# Shaping a Minibinder for an LprI-like Domain

The target is a lysozyme inhibitor LprI-like N-terminal domain-containing protein from Methylococcaceae, and the sequence used here may be just one domain of it. The binding site is a mostly helical surface where charged and polar side chains lie among hydrophobic patches.

Target sequence: MASANAADSIDNCLEKANTQLEINLCDNDEQSLADKELNQIYQAVLKQHQNNKKFIEKLKNSQRAWLKWRDAEMEAIFPEKDQPGYYGSSFAGCWANQLALLTRERSRQLKIWLEGIEEGDICSGSYPIKQ

The binder has 66 residues and meets this site with its second and third helices and the loop between them.

Starting binder sequence: MSEFEKRVVEAFEPIYEEFLRKGLSLSDLRLKMINFVYENVDVEEFAEGSEILDKQYSIFAALVLQ

Structure prediction before any mutation:
Amino acid sequence: MASANAADSIDNCLEKANTQLEINLCDNDEQSLADKELNQIYQAVLKQHQNNKKFIEKLKNSQRAWLKWRDAEMEAIFPEKDQPGYYGSSFAGCWANQLALLTRERSRQLKIWLEGIEEGDICSGSYPIKQ
Amino acid sequence: MSEFEKRVVEAFEPIYEEFLRKGLSLSDLRLKMINFVYENVDVEEFAEGSEILDKQYSIFAALVLQ
Repeated sequence: MASANAADSIDNCLEKANTQLEINLCDNDEQSLADKELNQIYQAVLKQHQNNKKFIEKLKNSQRAWLKWRDAEMEAIFPEKDQPGYYGSSFAGCWANQLALLTRERSRQLKIWLEGIEEGDICSGSYPIKQ
Repeated sequence: MSEFEKRVVEAFEPIYEEFLRKGLSLSDLRLKMINFVYENVDVEEFAEGSEILDKQYSIFAALVLQ
């Protein structure tokens, strides 16, 4: 019940927030849930494909490269992040929101290794075929 | 506490110290902790490492928000 109500939790958080800091913390909590989801999906892919050690090593390398890309992308989006006072008081929330978007897209990409692709796609590679 | 858990928790300490010293956001703190787990924990231990991360981040966040 509680985890299934994550979207309700963010709405309740925002409803109670009285300051920009409290709003920013709500966005941070939502981004934290996106991080947890990505980690859980990664764990599931590792488990489902555990007998393919070559794939597992390549997936680990892929995820590590994605982390580096993610950090660089966020720096490109907010190049003055480290300049005190450059962005406004909503910046922490904007940062968390953008990061959650990148993280959810990665989750979608990893889910393909769990959900599979349609039979007949000749470009399947290591993706499973949907039954 | 296992040796693995001790090693992971100890690796988070300098990350938290940097957060306090530089006034980093909770998002930055969590990103650095996530990066450590993905980059330094073997795939066989990842589930445990991720669980330790979630628990330790919750402790740090509670200290900041009290």

All structures and effects on binding described here come from computation, not measurement. Each variant is made from, and compared with, the working design, meaning the best-ranked sequence so far.

## 1. Position 30

The first swap is R to N at position 30, in the binder's second helix. R30 lies against target S32 and D35 and forms a salt bridge with D35.

The variant ranks far worse and is set aside. It cannot be placed reliably on the target, so its contacts are unknown. Asparagine is shorter and neutral, making loss of the salt bridge a likely cause.

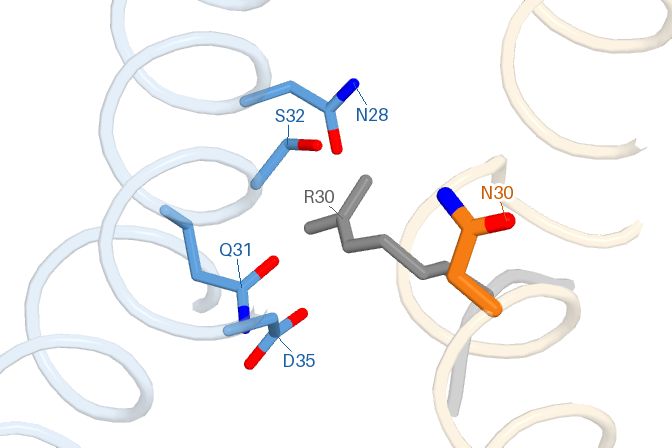
R to N at position 30, laid onto the earlier design's pose, with the old side chain gray, the new one orange, and target N28, Q31, S32 and D35 blue. Throughout, dashed lines are the polar contacts of just the one model drawn; the text follows the consensus of the predictions, so the two can differ.

## 2. Position 43

In the binder's loop, V43 nestles against target L46, I56 and K60. The swap is V to F at position 43.

This ranks far worse, with no dependable model of the complex, and valine stays. Both residues are hydrophobic, so the trouble is probably size: a patch that fits valine may have no room for an aromatic ring.

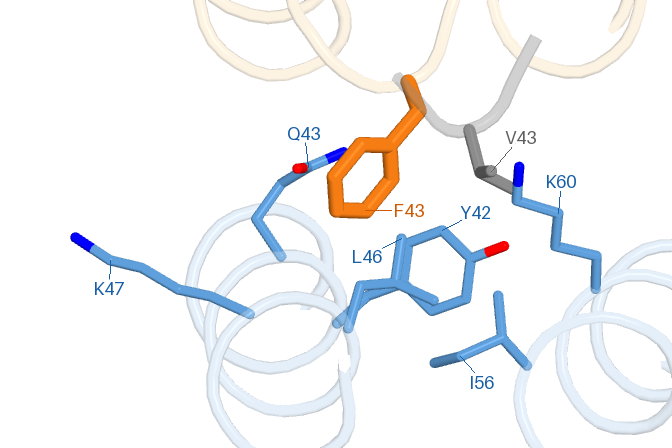
V to F at position 43, with target Y42, Q43, L46, K47, I56 and K60.

## 3. Position 65

Next comes L to F at position 65, near the end of the binder's third helix, where leucine touches target L25.

The result ranks far worse, and its placement is uncertain. A rigid, flat ring may fit against the target's leucine less well than the smaller, branched L65, which is retained.

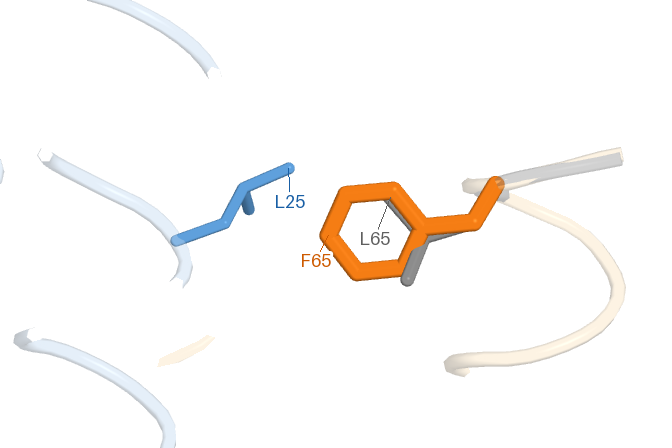
L to F at position 65, laid onto the earlier design's pose, with target L25.

## 4. Positions 30 and 47

This variant combines R to L at position 30 with A to Q at position 47. Binder R30 contacts target S32 and pairs with D35, while A47, in the third helix, rests against target Q43.

The pair ranks far worse and is dropped. No trustworthy complex emerges. Leucine cannot form a salt bridge, which fits the reading of variant 1, but the larger glutamine may also contribute.

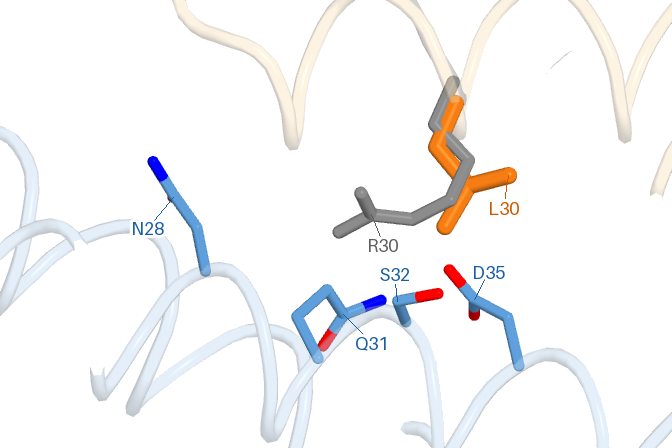
R to L at position 30, with target N28, Q31, S32 and D35.

## 5. Position 35

Binder N35, in the second helix, hydrogen-bonds to target R70 and D71. The swap is N to I at position 35.

Isoleucine ranks far worse and leaves the binding geometry unresolved, so N35 stays. A hydrocarbon side chain can neither donate nor accept hydrogen bonds, and it probably deprives these charged target residues of a polar partner.

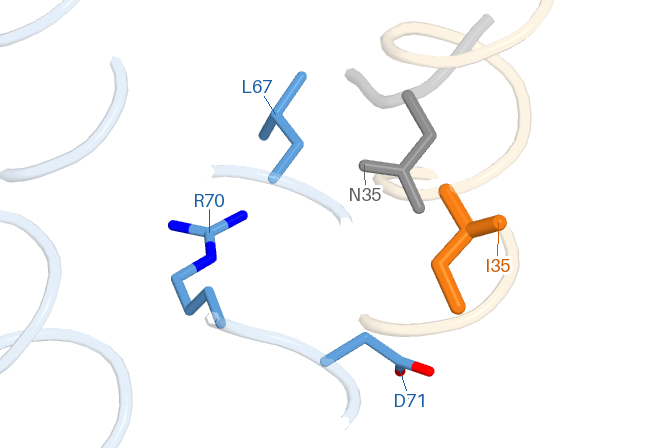
N to I at position 35, with target L67, R70 and D71.

## 6. Positions 31 and 54

Here L to A at position 31 accompanies D to E at position 54. L31, in the binder's second helix, leans on target R70 and L99. D54, in the third, lies against target K36.

The variant ranks better and becomes the working design. A31 only grazes the leucine's former partners, and E54 keeps the contact with K36. Binder S27 gains a hydrogen bond to target N28 and contact with A96 but loses its hydrogen bond to W95, while binder A47 loses contact with target Q43. The smaller alanine may let the second helix settle differently, although neither swap can be credited alone.

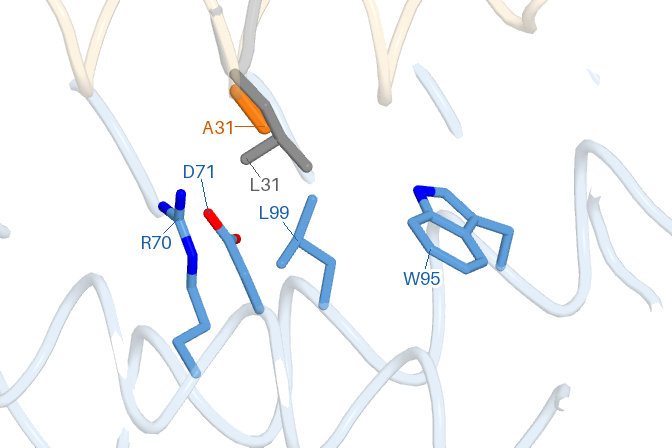
L to A at position 31, with target R70, D71, W95 and L99.

## 7. Position 39

The swap is E to R at position 39, late in the binder's second helix. E39 has a backbone hydrogen bond with target R64.

Against the new working design, this ranks far worse and is not kept. The model offers no reliable contacts, but repulsion between the new arginine and target R64 is a plausible reason.

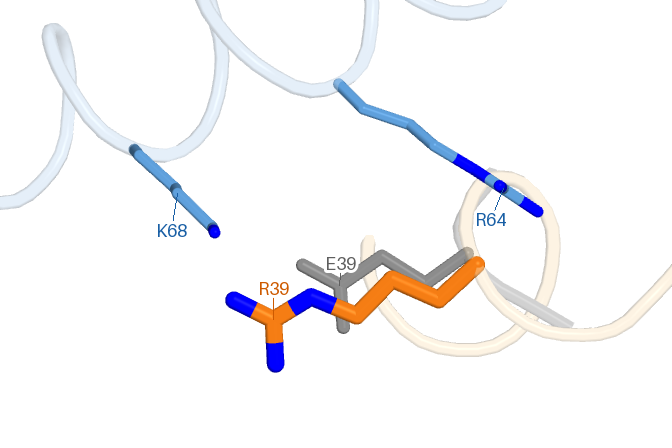
E to R at position 39, with target R64 and K68.

## 8. Position 27

Early in the binder's second helix, S27 makes backbone and side-chain hydrogen bonds with target N28 and touches A96. This variant carries S to Q at position 27.

It ranks far worse, so serine remains. Q27 lies against target W95 and A96, but the hydrogen bonds to N28 are gone. Elsewhere, binder E39 gains close contact with target R64, and binder R30 loses its packing against target D35. Glutamine is polar too, yet it is probably too long to bond where serine does.

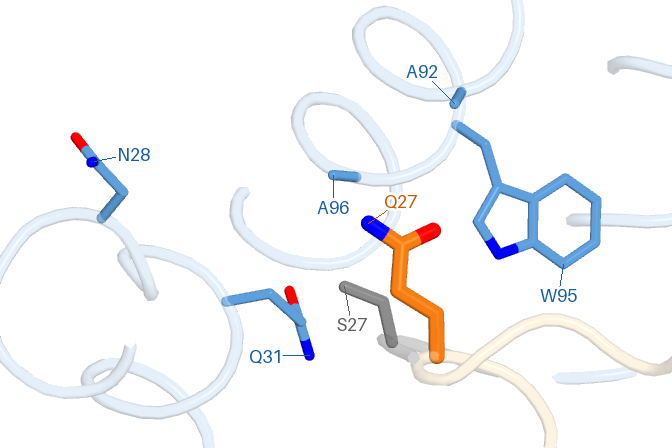
S to Q at position 27, with target N28, Q31, A92, W95 and A96.

## 9. Positions 39 and 57

The swaps are E to Y at position 39 and Y to L at position 57. Binder E39 shares a backbone hydrogen bond with target R64, and Y57, in the third helix, hydrogen-bonds to target N28.

Together they rank far worse, yield no credible placement and are discarded. One removes a negative charge near R64 and the other removes a hydrogen-bonding hydroxyl. Either or both could be responsible.

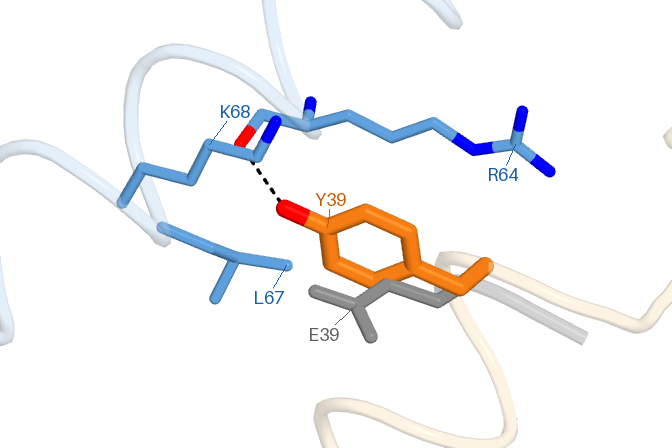
E to Y at position 39, with target R64, L67 and K68.

## 10. Positions 27 and 35

S to H at position 27 is paired with N to R at position 35. Binder S27 hydrogen-bonds to target N28 and touches A96, while binder N35 bonds to target R70 and D71.

This combination ranks far worse, with an uncertain complex, and the working design stands. Both swaps enlarge a compact polar residue, and arginine brings positive charge near target R70. Crowding or repulsion is plausible, but the effects cannot be separated.

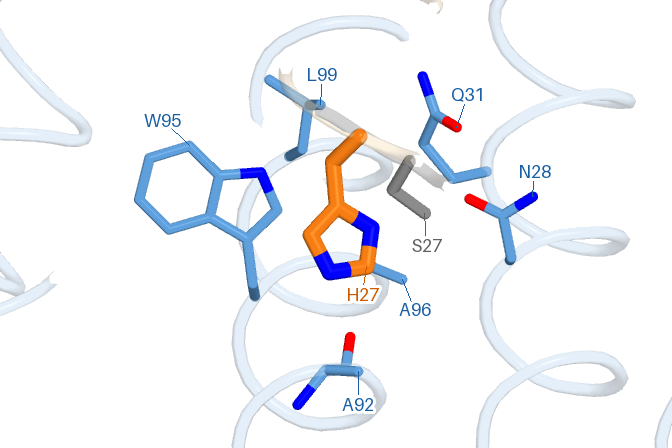
S to H at position 27, with target N28, Q31, A92, W95, A96 and L99.

## 11. Position 39

The swap E to D at position 39 shortens the acidic binder residue that has a backbone hydrogen bond with target R64.

The variant ranks about the same, and E39 is retained. D39 preserves the backbone bond and adds a salt bridge with R64, without evident benefit. Read alongside variants 7 and 9, this suggests that negative charge matters more here than exact length.

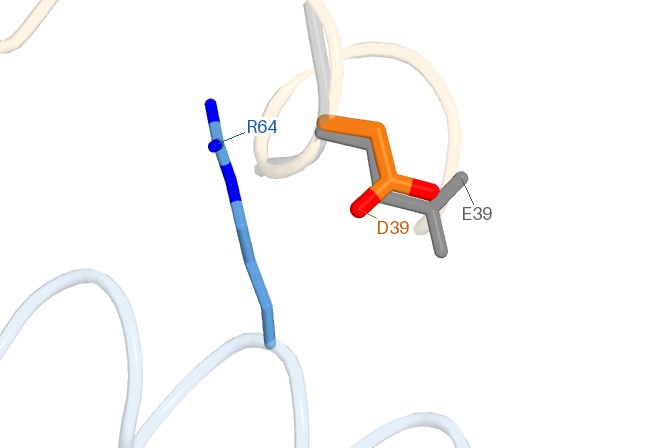
E to D at position 39, with target R64.

## 12. Positions 54 and 61

In the binder's third helix, E to D at position 54 restores the starting residue, and A to K at position 61 adds a positive charge. E54 touches target K36, whereas A61 has no consistent contact with the target.

The variant ranks better, and both swaps enter the working design. D54 still meets K36, and K61 forms a salt bridge with target D29. Lysine's reach to an acidic partner is an appealing explanation, though it is not tested apart from the other swap.

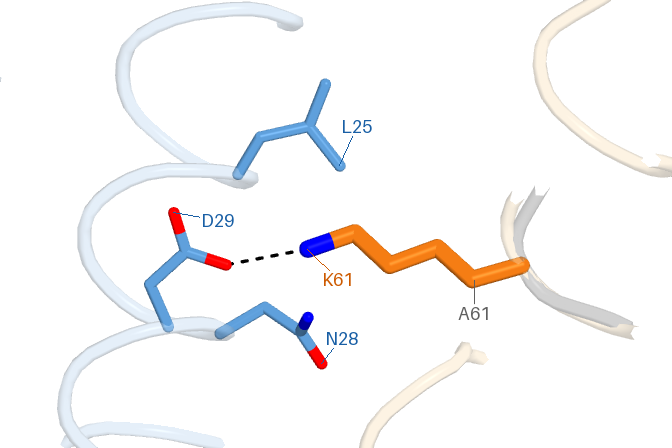
A to K at position 61, with target L25, N28 and D29.

## 13. Positions 47 and 61

This variant has A to M at position 47 and K to L at position 61. In the working design, binder A47 again touches target Q43, and binder K61 pairs with target D29.

It ranks far worse and cannot be positioned with confidence, so neither swap is kept. Leucine gives up the charge pairing, and methionine may crowd Q43. As in variant 4, the cost of enlarging position 47 is entangled with another change.

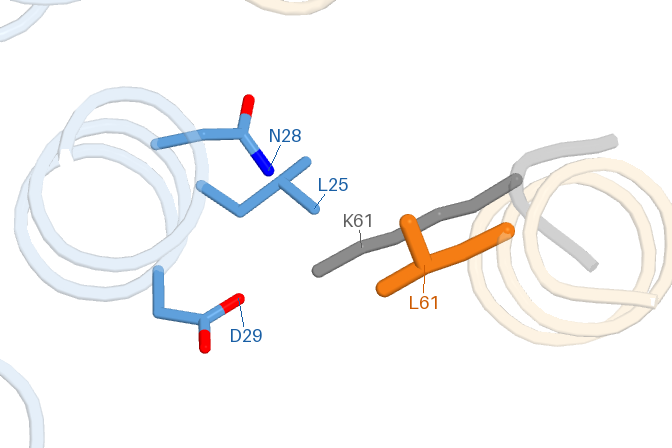
K to L at position 61, laid onto the earlier design's pose, with target L25, N28 and D29.

## 14. Position 30

The swap R to E at position 30 reverses the charge of the binder residue that rests on target S32 and forms a salt bridge with D35.

Glutamate ranks far worse, with no convincing bound arrangement, and arginine stays. The new acid would probably repel D35. All the replacements tried here lack positive charge, supporting the inference that the salt bridge matters.

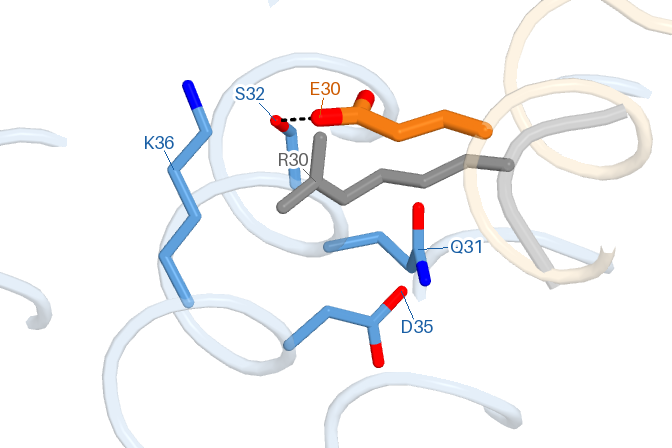
R to E at position 30, with target Q31, S32, D35 and K36.

## 15. Position 34

One helical turn from binder R30, I34 sits against target D35. The swap is I to T at position 34.

This variant ranks far better and becomes the working design. T34 keeps the contact with D35 and adds a hydrogen bond to it. Binder S27 also gains contact with target Q31, as does binder Y57 with target S32. Threonine branches at the same carbon as isoleucine but carries a hydroxyl, so it probably preserves the fit while giving the carboxylate a polar partner.

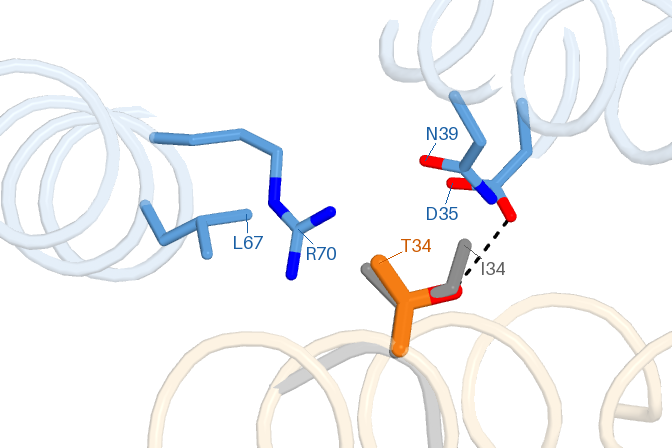
I to T at position 34, with target D35, N39, L67 and R70.

## 16. Position 40

Near the end of the binder's second helix, N40 only brushes target R64. The swap is N to Q at position 40.

The two designs rank about the same, and N40 stays. Q40 is just as marginal a neighbor of R64, so lengthening this peripheral amide probably changes little.

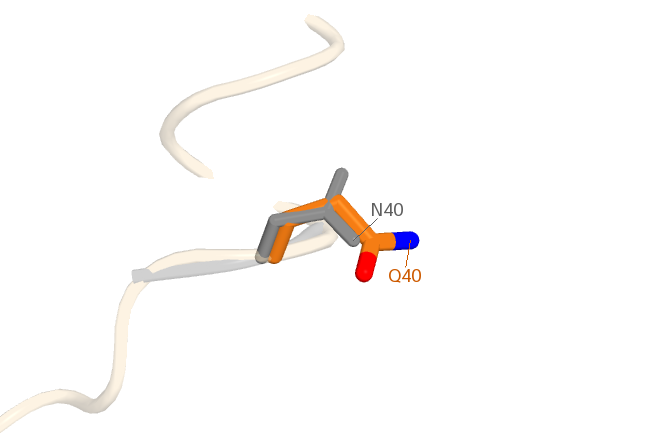
N to Q at position 40, with no target residue close enough to be drawn.

## The resulting design

The best design overall is variant 15, which ranks far better than the start and has a confidently predicted interface. It carries L to A at position 31, I to T at position 34 and A to K at position 61.

Final binder sequence: MSEFEKRVVEAFEPIYEEFLRKGLSLSDLRAKMTNFVYENVDVEEFAEGSEILDKQYSIFKALVLQ

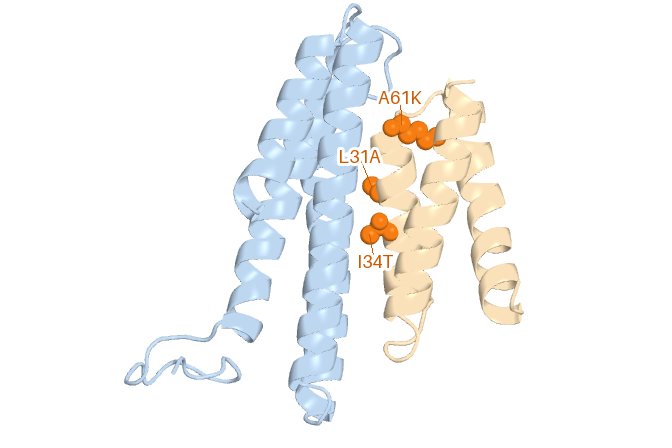
The whole final complex, with the target pale blue, the binder pale orange and the side chains that differ from the start as orange spheres.

## What this target wants from a binder

The predictions favor a second helix whose polar groups match the target's. Target D35 is central, taking a salt bridge from binder R30 and a hydrogen bond from binder T34, the only swap shown to improve the ranking by itself. Compact polar residues suit binder position 27, facing target N28 and Q31, and position 35, facing target R70 and D71. Either acid serves at binder position 39, beside target R64. Alanine at 31 and lysine at 61, which reaches target D29, also appear favorable, though each arrives with another swap.

For hydrophobic contacts, the predictions favor modest, branched side chains: binder V43 against target L46 and I56, and binder L65 against target L25. Binder Y38 and F46 lie against target N39 and Y42, and binder D28 pairs with target K81, but no variant tests these positions.

The swaps to avoid, on these predictions, are those that remove the positive charge at binder position 30, enlarge the serine at 27, make 35 hydrophobic, put a positive charge at 39, or place phenylalanine at 43 or 65.